Client: The binder covers a greasy patch of strands and loops, fringed with positive charge, on a TIGR00725 family protein from the Parcubacteria group. Here are the two chains.
Target sequence: MAIKKQKSKIKVAVIGSSRYDEIDDVHRKIAYDIGRAIADSECILLTGGGKGVSEFVANGAIENGGLCIGISPADSYKNHVDVFKNPAHVFDALIFTGFGHKGRNVVLIRSCDIVIALDGGVGTLNELTIALDEGKDIGILSGSGLILNYFLDFYNKISNQRKFNGSVIVKDKPKELIKALIELHLEDRN
Starting binder sequence: DDDDDDDVRIRVYFNDDSAQEVVVTPDDDDVDVRVRFFNARGREFAIILEFDKDGGIDIIIVELD

The two are predicted to dock like this:
Amino acid sequence: MAIKKQKSKIKVAVIGSSRYDEIDDVHRKIAYDIGRAIADSECILLTGGGKGVSEFVANGAIENGGLCIGISPADSYKNHVDVFKNPAHVFDALIFTGFGHKGRNVVLIRSCDIVIALDGGVGTLNELTIALDEGKDIGILSGSGLILNYFLDFYNKISNQRKFNGSVIVKDKPKELIKALIELHLEDRN
Amino acid sequence: DDDDDDDVRIRVYFNDDSAQEVVVTPDDDDVDVRVRFFNARGREFAIILEFDKDGGIDIIIVELD
Repeated sequence: MAIKKQKSKIKVAVIGSSRYDEIDDVHRKIAYDIGRAIADSECILLTGGGKGVSEFVANGAIENGGLCIGISPADSYKNHVDVFKNPAHVFDALIFTGFGHKGRNVVLIRSCDIVIALDGGVGTLNELTIALDEGKDIGILSGSGLILNYFLDFYNKISNQRKFNGSVIVKDKPKELIKALIELHLEDRN
Repeated sequence: DDDDDDDVRIRVYFNDDSAQEVVVTPDDDDVDVRVRFFNARGREFAIILEFDKDGGIDIIIVELD
């Protein structure tokens, strides 16, 4: 049995758009650089196993010696590839929950220490509100799309009335964002 | 299994020839299921699946020496 309380690595979930037609070369590079930064920081990347942003982040992590684990909504490899149309070979391991997208989101977010959101839609907002309610630290890159700007506005307004156990931070660059999130997480554990 | 209304079937696939399937049910809420693997750089890891009383699943990942 692996020792449950042995020094565990920080788990970073990255969420974002699954649509290739919404992701240009600049966004692909940013996603890749986040994956690289996670690997360079010896953190573990968790994704929902999907295409798009999550896939490019996974490439960045794995190609730079990191560990990437996908938490799939599918119940099997065949289901993951054939029904959900998701990639398989960009992960060191795929865990097939069989819970569908919304049920998988709960497992993904509960299992991580830190959430990073890149460009996305309503599904990303669902994951962000789970993260907020679970007290996770959340990182967002500046210049994020409309949904993430509305999330930030919502967070700022409701924080005046309620304290959350996690923080939301915004940075301009992937490396700065990862460093700040790790520092925040480690300070909370001291 | 024919009574699958509460069953959780967790399968793990590794990006090589080694595929492992672990079936965990909610009735095994104390089960600490371990799946060991090596990443592409030869570092060994374990995935641990923990079920809590609310039916939640937490995934813990530990690097092994």
What does that surface offer a binder?

Consultant: Its centre is hydrophobic: I44, L67, I69, I71 and the stretch A93 to F96, with F99 and V107 close by. Around this lie basic residues, notably K9, K11 and R110. The binder, a 65-residue minibinder, lays its first strand along the target's 94 to 96 stretch, while its last strand crosses the greasy centre and reaches the basic rim. Both the structures and the outcomes we discuss are a model's predictions, and no experiment has tested them.

Client: The first design has two substitutions, I10L and E63A. The binder's I10 rests on the target's T97, and its E63 forms a salt bridge with K9. Does this variant bind more tightly or more loosely than the incumbent, which is still the starting binder?

Consultant: More loosely, by prediction. L10 still rests on T97. A63 stays against K9 and gains a backbone pairing with K7, but the salt bridge is gone. Losing a negative charge beside a lysine is a plausible cost, though the two changes aren't separated. The incumbent stays.

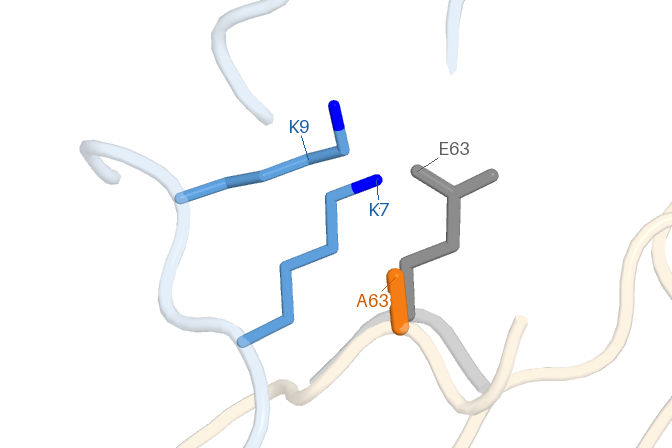
E63A in close-up, with the old side chain in gray, the new one in orange and the target's K7 and K9 in blue. Throughout, dashed lines are the polar contacts of just the one model drawn; the text counts only contacts that most of the models share.

Client: Next is V12R, also on the first strand. V12 lies against the target's I95. How would you describe the impact on binding?

Consultant: Negative, most likely, so V12 stays. The model doesn't place R12 with confidence, so its new contacts can't be read. The likely reason is that a long, charged side chain is a poor match for a greasy neighbour like I95.

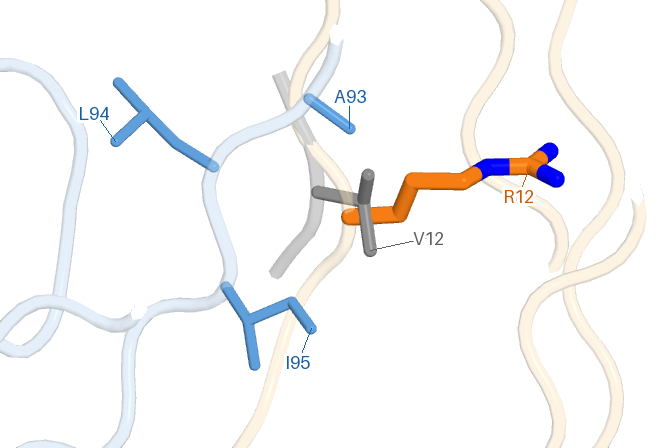
V12R in close-up, with the target's A93, L94 and I95.

Client: The third design pairs R11H with I57M. The side chain of R11 hydrogen-bonds to the backbone of the target's D75 and touches S76 and F96, while its backbone pairs with F96. I57, on the last strand, sits against F99 and V107. Is this a downgrade from the incumbent?

Consultant: No, the prediction is essentially a lateral move, and the incumbent stays. H11 keeps the D75 bond, the backbone pairing and the touch on F96, but leaves S76. M57 keeps V107 and loses F99. Nearby, the binder's R41 swaps its contact with G65 for a salt bridge with D92. Much of the interface survives, which may be why little changes, but the pair can't tell us what either substitution does alone.

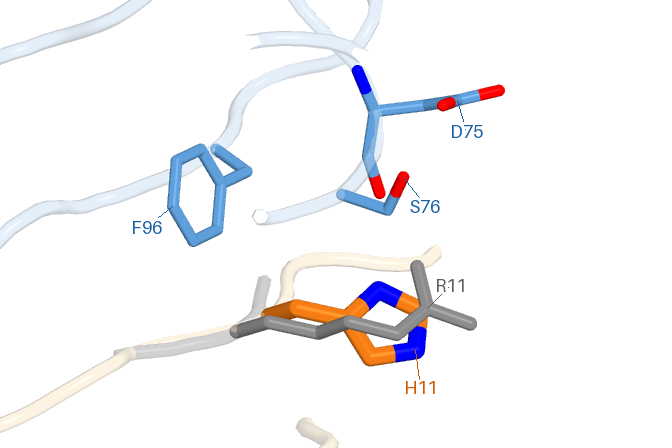
R11H in close-up, with the target's D75, S76 and F96.

Client: Hypothetically, would Y13V make this binder better or worse? Y13 lies against the target's Y77, L94 and F96, and its backbone pairs with L94.

Consultant: Neither, according to the model, so Y13 remains. V13 is too small to keep Y77, but it still touches F96, and the backbone pairing with L94 holds. Those retained contacts probably offset the lost ring.

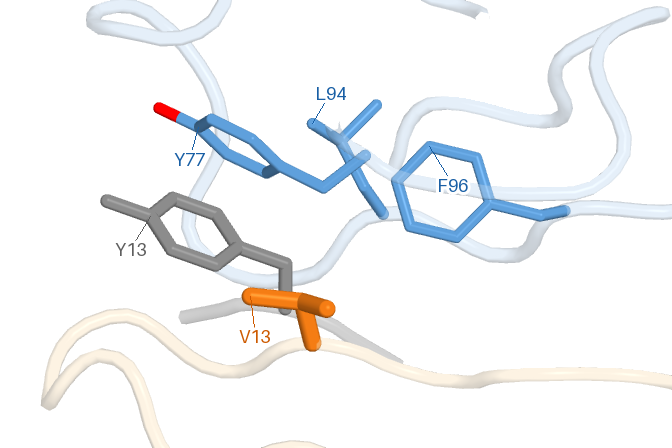
Y13V in close-up, with the target's Y77, L94 and F96.

Client: Then R9H, near the start of the first strand. R9 only grazes the target's F96 and T97. Is an increase in affinity expected?

Consultant: No; no change is expected, and the incumbent keeps R9. H9 grazes the same two residues just as lightly. A side chain with so little contact probably has little to gain or lose here.

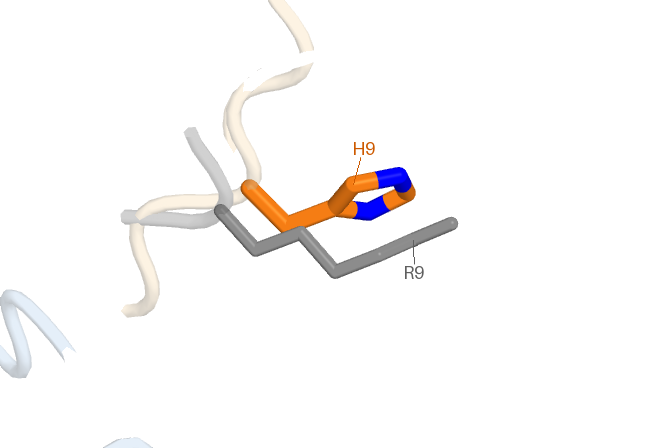
R9H in close-up, where no target residue is near enough to be drawn.

Client: Now R11I, on its own. As before, R11 bonds to the backbone of the target's D75, touches S76 and F96, and pairs through its backbone with F96. Is binding preserved?

Consultant: Preserved and greatly improved, by prediction. I11 gives up D75 and S76 but keeps both the backbone pairing and the contact with F96. The likely reason is that an uncharged, greasy side chain suits F96 better than a charged one, and that this outweighs the lost hydrogen bond. R11I carries forward, so the incumbent now has I11.

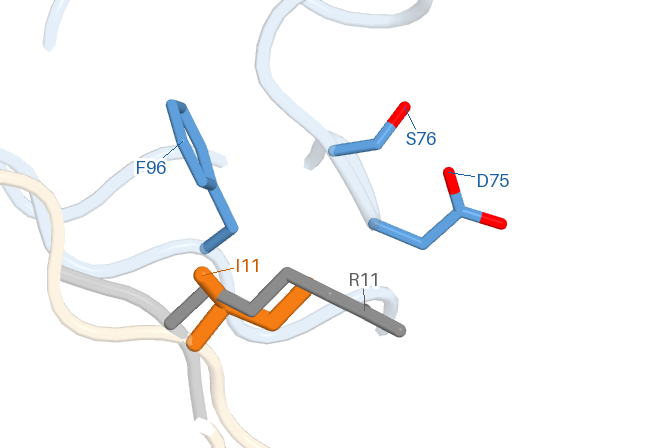
R11I in close-up, with the target's D75, S76 and F96.

Client: On that new incumbent, consider R41I, in a loop. R41 now bonds to the backbone of the target's I62 and G66, rests on G65 and forms a salt bridge with D92. Does the variant bind more tightly or more loosely?

Consultant: Neither; it's predicted to bind about as well, and the incumbent keeps R41. I41 holds on to G65 alone, while the binder's R34 picks up a contact with I3. The arginine's polar contacts look impressive, yet they seem to add little overall, perhaps because a charged side chain pays a price for leaving water.

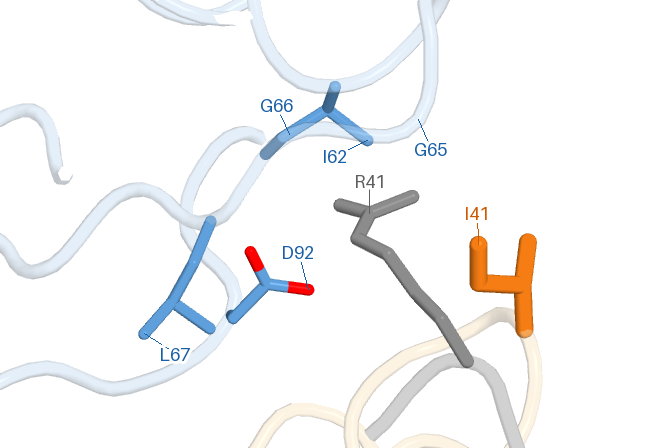
R41I in close-up, with the target's I62, G65, G66, L67 and D92.

Client: What about I61T, on the last strand? I61 sits against the target's I44 and I69. What is the impact on binding?

Consultant: Negative, most likely, so I61 stays. T61 loses both isoleucines and comes only marginally near K11. Elsewhere, the binder's V8 loses F99, while F37 moves onto D92 and A93. Threonine is smaller and more polar, so it probably leaves the greasy centre poorly filled.

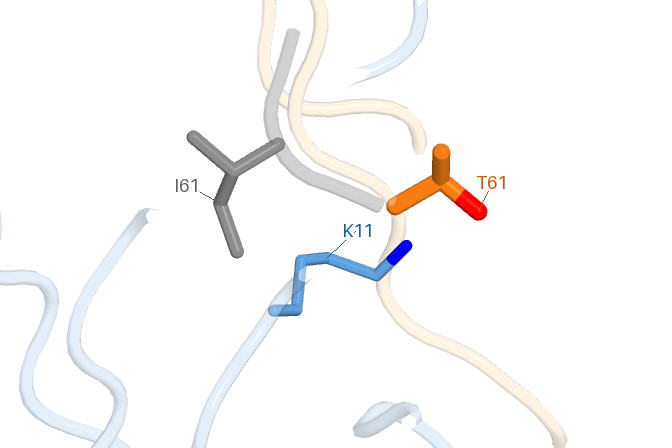
I61T in close-up, with the old binder laid onto the new pose and the target's K11 shown.

Client: The next design carries D17L, on the second strand. D17 is only marginally near the target's H89. Should we consider it a downgrade?

Consultant: Yes, and a large one in the model's view, so D17 stays. L17 has no lasting contact with the target. The binder's I10 also loses T97, although D32 gains a salt bridge with K4 and V62 reaches Q6. These shifts don't account for so large a drop, and I'd leave the cause open.

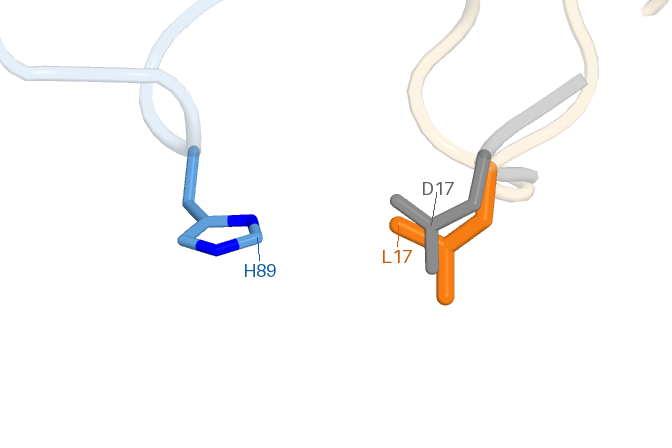
D17L in close-up, with the target's H89.

Client: Would I57W make the binder better or worse? I57 lies against the target's F99 and V107.

Consultant: Worse, by prediction, and I57 is kept. W57 still covers F99 and V107, and its backbone gains a hydrogen bond to R110, as does that of G55. But the binder's D52 loses its salt bridge with R110. Tryptophan's bulk may force that rearrangement.

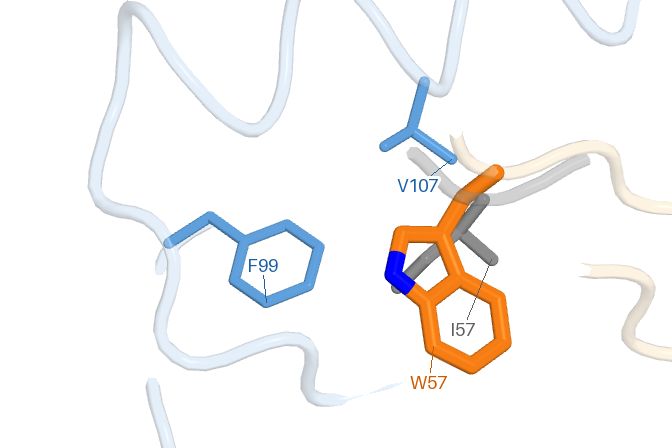
I57W in close-up, with the target's F99 and V107.

Client: Another pair: I11F and D58N. I11 touches the target's F96 and pairs with its backbone; D58 forms a salt bridge with R110. Is an increase in affinity expected?

Consultant: No; a large decrease is expected, and the incumbent is unchanged. F11 keeps both links to F96. N58 merely skims R110 and S111, and the binder's V8 loses F99. Asparagine has no charge to offer an arginine, which may explain part of the fall, but the design doesn't separate that from the effect of F11.

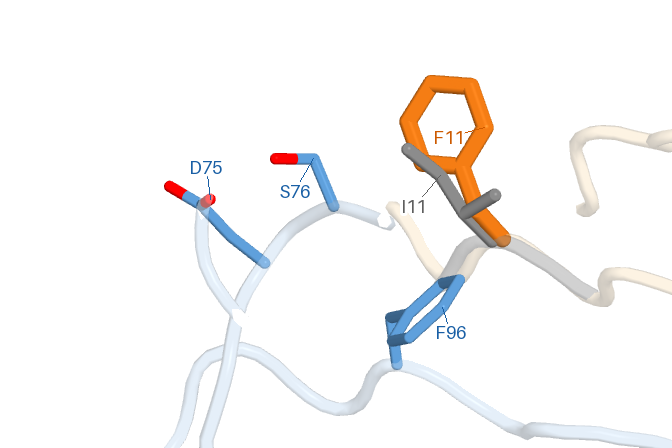
I11F in close-up, with the target's D75, S76 and F96.

Client: Back to position 57, this time with I57L. The old isoleucine rests on the target's F99 and V107. Is binding preserved?

Consultant: Preserved and improved, the model predicts. L57 touches the same two residues, and the binder's I10 now reaches F99 as well. Leucine is the same size and just as greasy, so the gain may come from a better fit, though the contacts show little difference. I57L joins R11I in the incumbent.

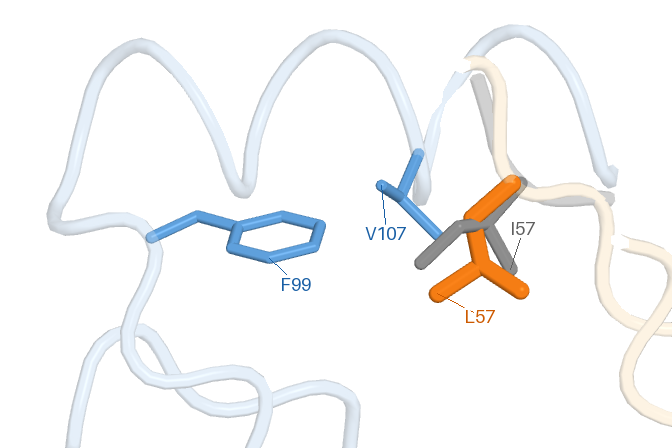
I57L in close-up, with the target's F99 and V107.

Client: Next, Y13F. In the current incumbent, Y13 lies against the target's Y77 and F96 and pairs with the backbone of L94. Tighter or looser?

Consultant: Looser, by prediction, so Y13 stays. F13 keeps all of those contacts and adds one with the side chain of L94. Elsewhere, the binder's I59 loses S111, and F38 replaces F37 against L67. The missing hydroxyl is the obvious chemical difference, but Y13V lacks it too and came out level on the starting binder. The contacts don't settle the reason.

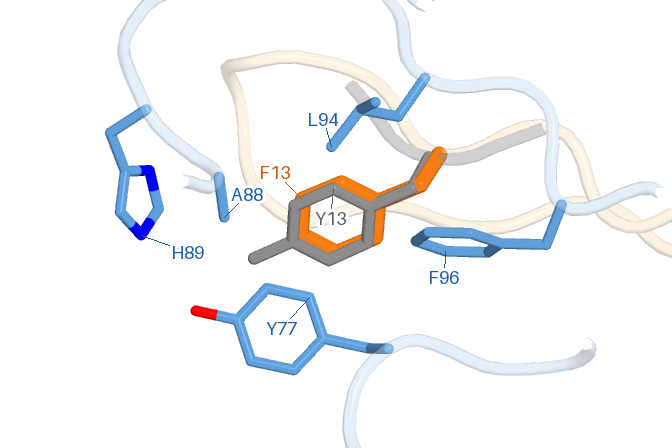
Y13F in close-up, with the target's Y77, A88, H89, L94 and F96.

Client: Now I48L with E63D. I48 has no lasting contact with the target, and the binder's E63 forms a salt bridge with K9. What is the impact?

Consultant: Strongly negative, most likely, and neither substitution is kept. L48 also stays clear of the target, and D63 retains the salt bridge. Around them, the binder's F37 loses L67, and R41 trades its contacts with I62's backbone and G65 for others with I62 and D92. None of this clearly explains so large a loss, nor can it be assigned to one change.

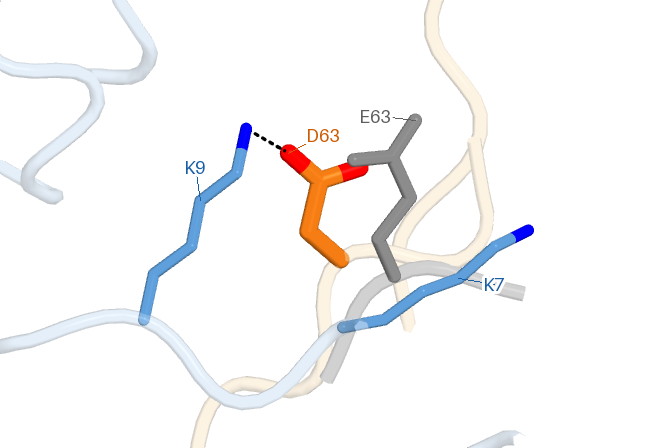
E63D in close-up, with the target's K7 and K9.

Client: Then D28K with I60D. D28, in a loop, has no lasting contact with the target, while I60, on the last strand, only brushes K11. Is this a downgrade?

Consultant: No, an upgrade, by prediction. K28 still touches nothing on the target, but D60 forms a salt bridge with K11. There are losses too: the binder's I10 leaves F99, V12 leaves I95, and N15 gives up its backbone pairing with D92 for a contact with H89. An acid facing a lysine is the likeliest source of the gain, though the pair isn't separated. Both substitutions carry forward.

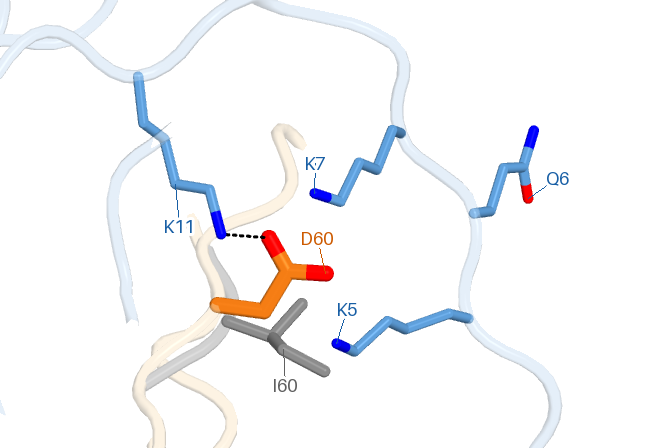
I60D in close-up, with the target's K5, Q6, K7 and K11.

Client: Would T25I make this new incumbent better or worse? T25 sits in a loop, without lasting contact with the target.

Consultant: Neither better nor worse, the model suggests, so T25 stays. I25 makes no lasting contact either, and a side chain away from the interface probably has little influence on it.

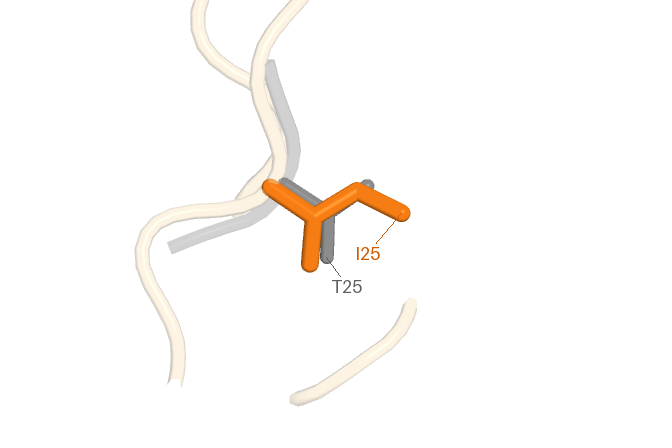
T25I in close-up, where no target residue is near enough to be drawn.

Client: And I10V, on the first strand? I10 rests on the target's T97. Is an increase in affinity expected?

Consultant: No; no change is expected, and I10 is kept. V10 comes only lightly near I95, F96 and T97, while the binder's R43 gains a salt bridge with the target's E42. Valine is nearly as greasy and only slightly smaller, which probably explains the small effect.

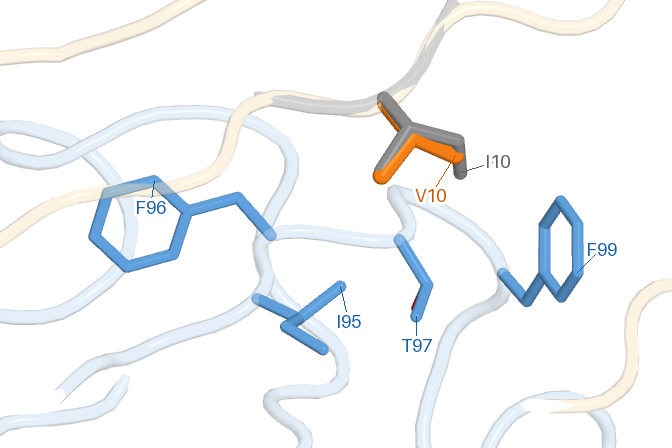
I10V in close-up, with the target's I95, F96, T97 and F99.

Client: Which design is the overall best, then?

Consultant: The one carrying R11I, I57L, D28K and I60D, predicted to bind far better than the starting binder.
Final binder sequence: DDDDDDDVRIIVYFNDDSAQEVVVTPDKDDVDVRVRFFNARGREFAIILEFDKDGGLDIDIVELD

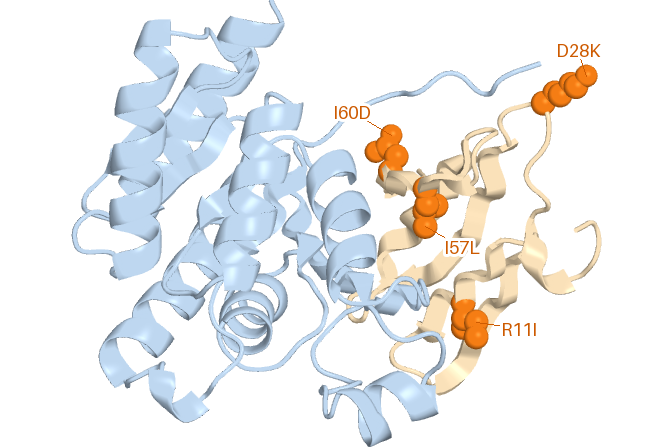
The whole final complex, with the target in pale blue, the binder in pale orange and the side chains changed by R11I, D28K, I57L and I60D as orange spheres.

Client: So what does this target want from a binder?

Consultant: The predictions favor a greasy core with acids at its rim. On the first strand, position 11 does best with isoleucine beside the target's F96; arginine is much weaker there, and phenylalanine falls in a design that also changes D58. Position 12 faces I95 and should not take an arginine. Y13 is worth keeping: valine comes out level, but phenylalanine is worse.

On the last strand, position 57 favors leucine against F99 and V107, over isoleucine and especially over bulky tryptophan. Position 61 needs an aliphatic side chain for I44 and I69, not threonine.

The rim calls for negative charge: D58 toward R110, D60 toward K11 and E63 toward K9. That advice is more tentative, because each of these positions was changed only alongside another. At 63, even aspartate appears in a much weaker design, so the glutamate is best left alone.

Positions 9, 10, 25 and 41 tolerate the single changes tried, so they offer room for other needs. D17 doesn't, for reasons the contacts leave unclear. Above all, avoid putting charge against the greasy centre or removing it from the basic rim. Whether any of these designs truly binds remains unknown.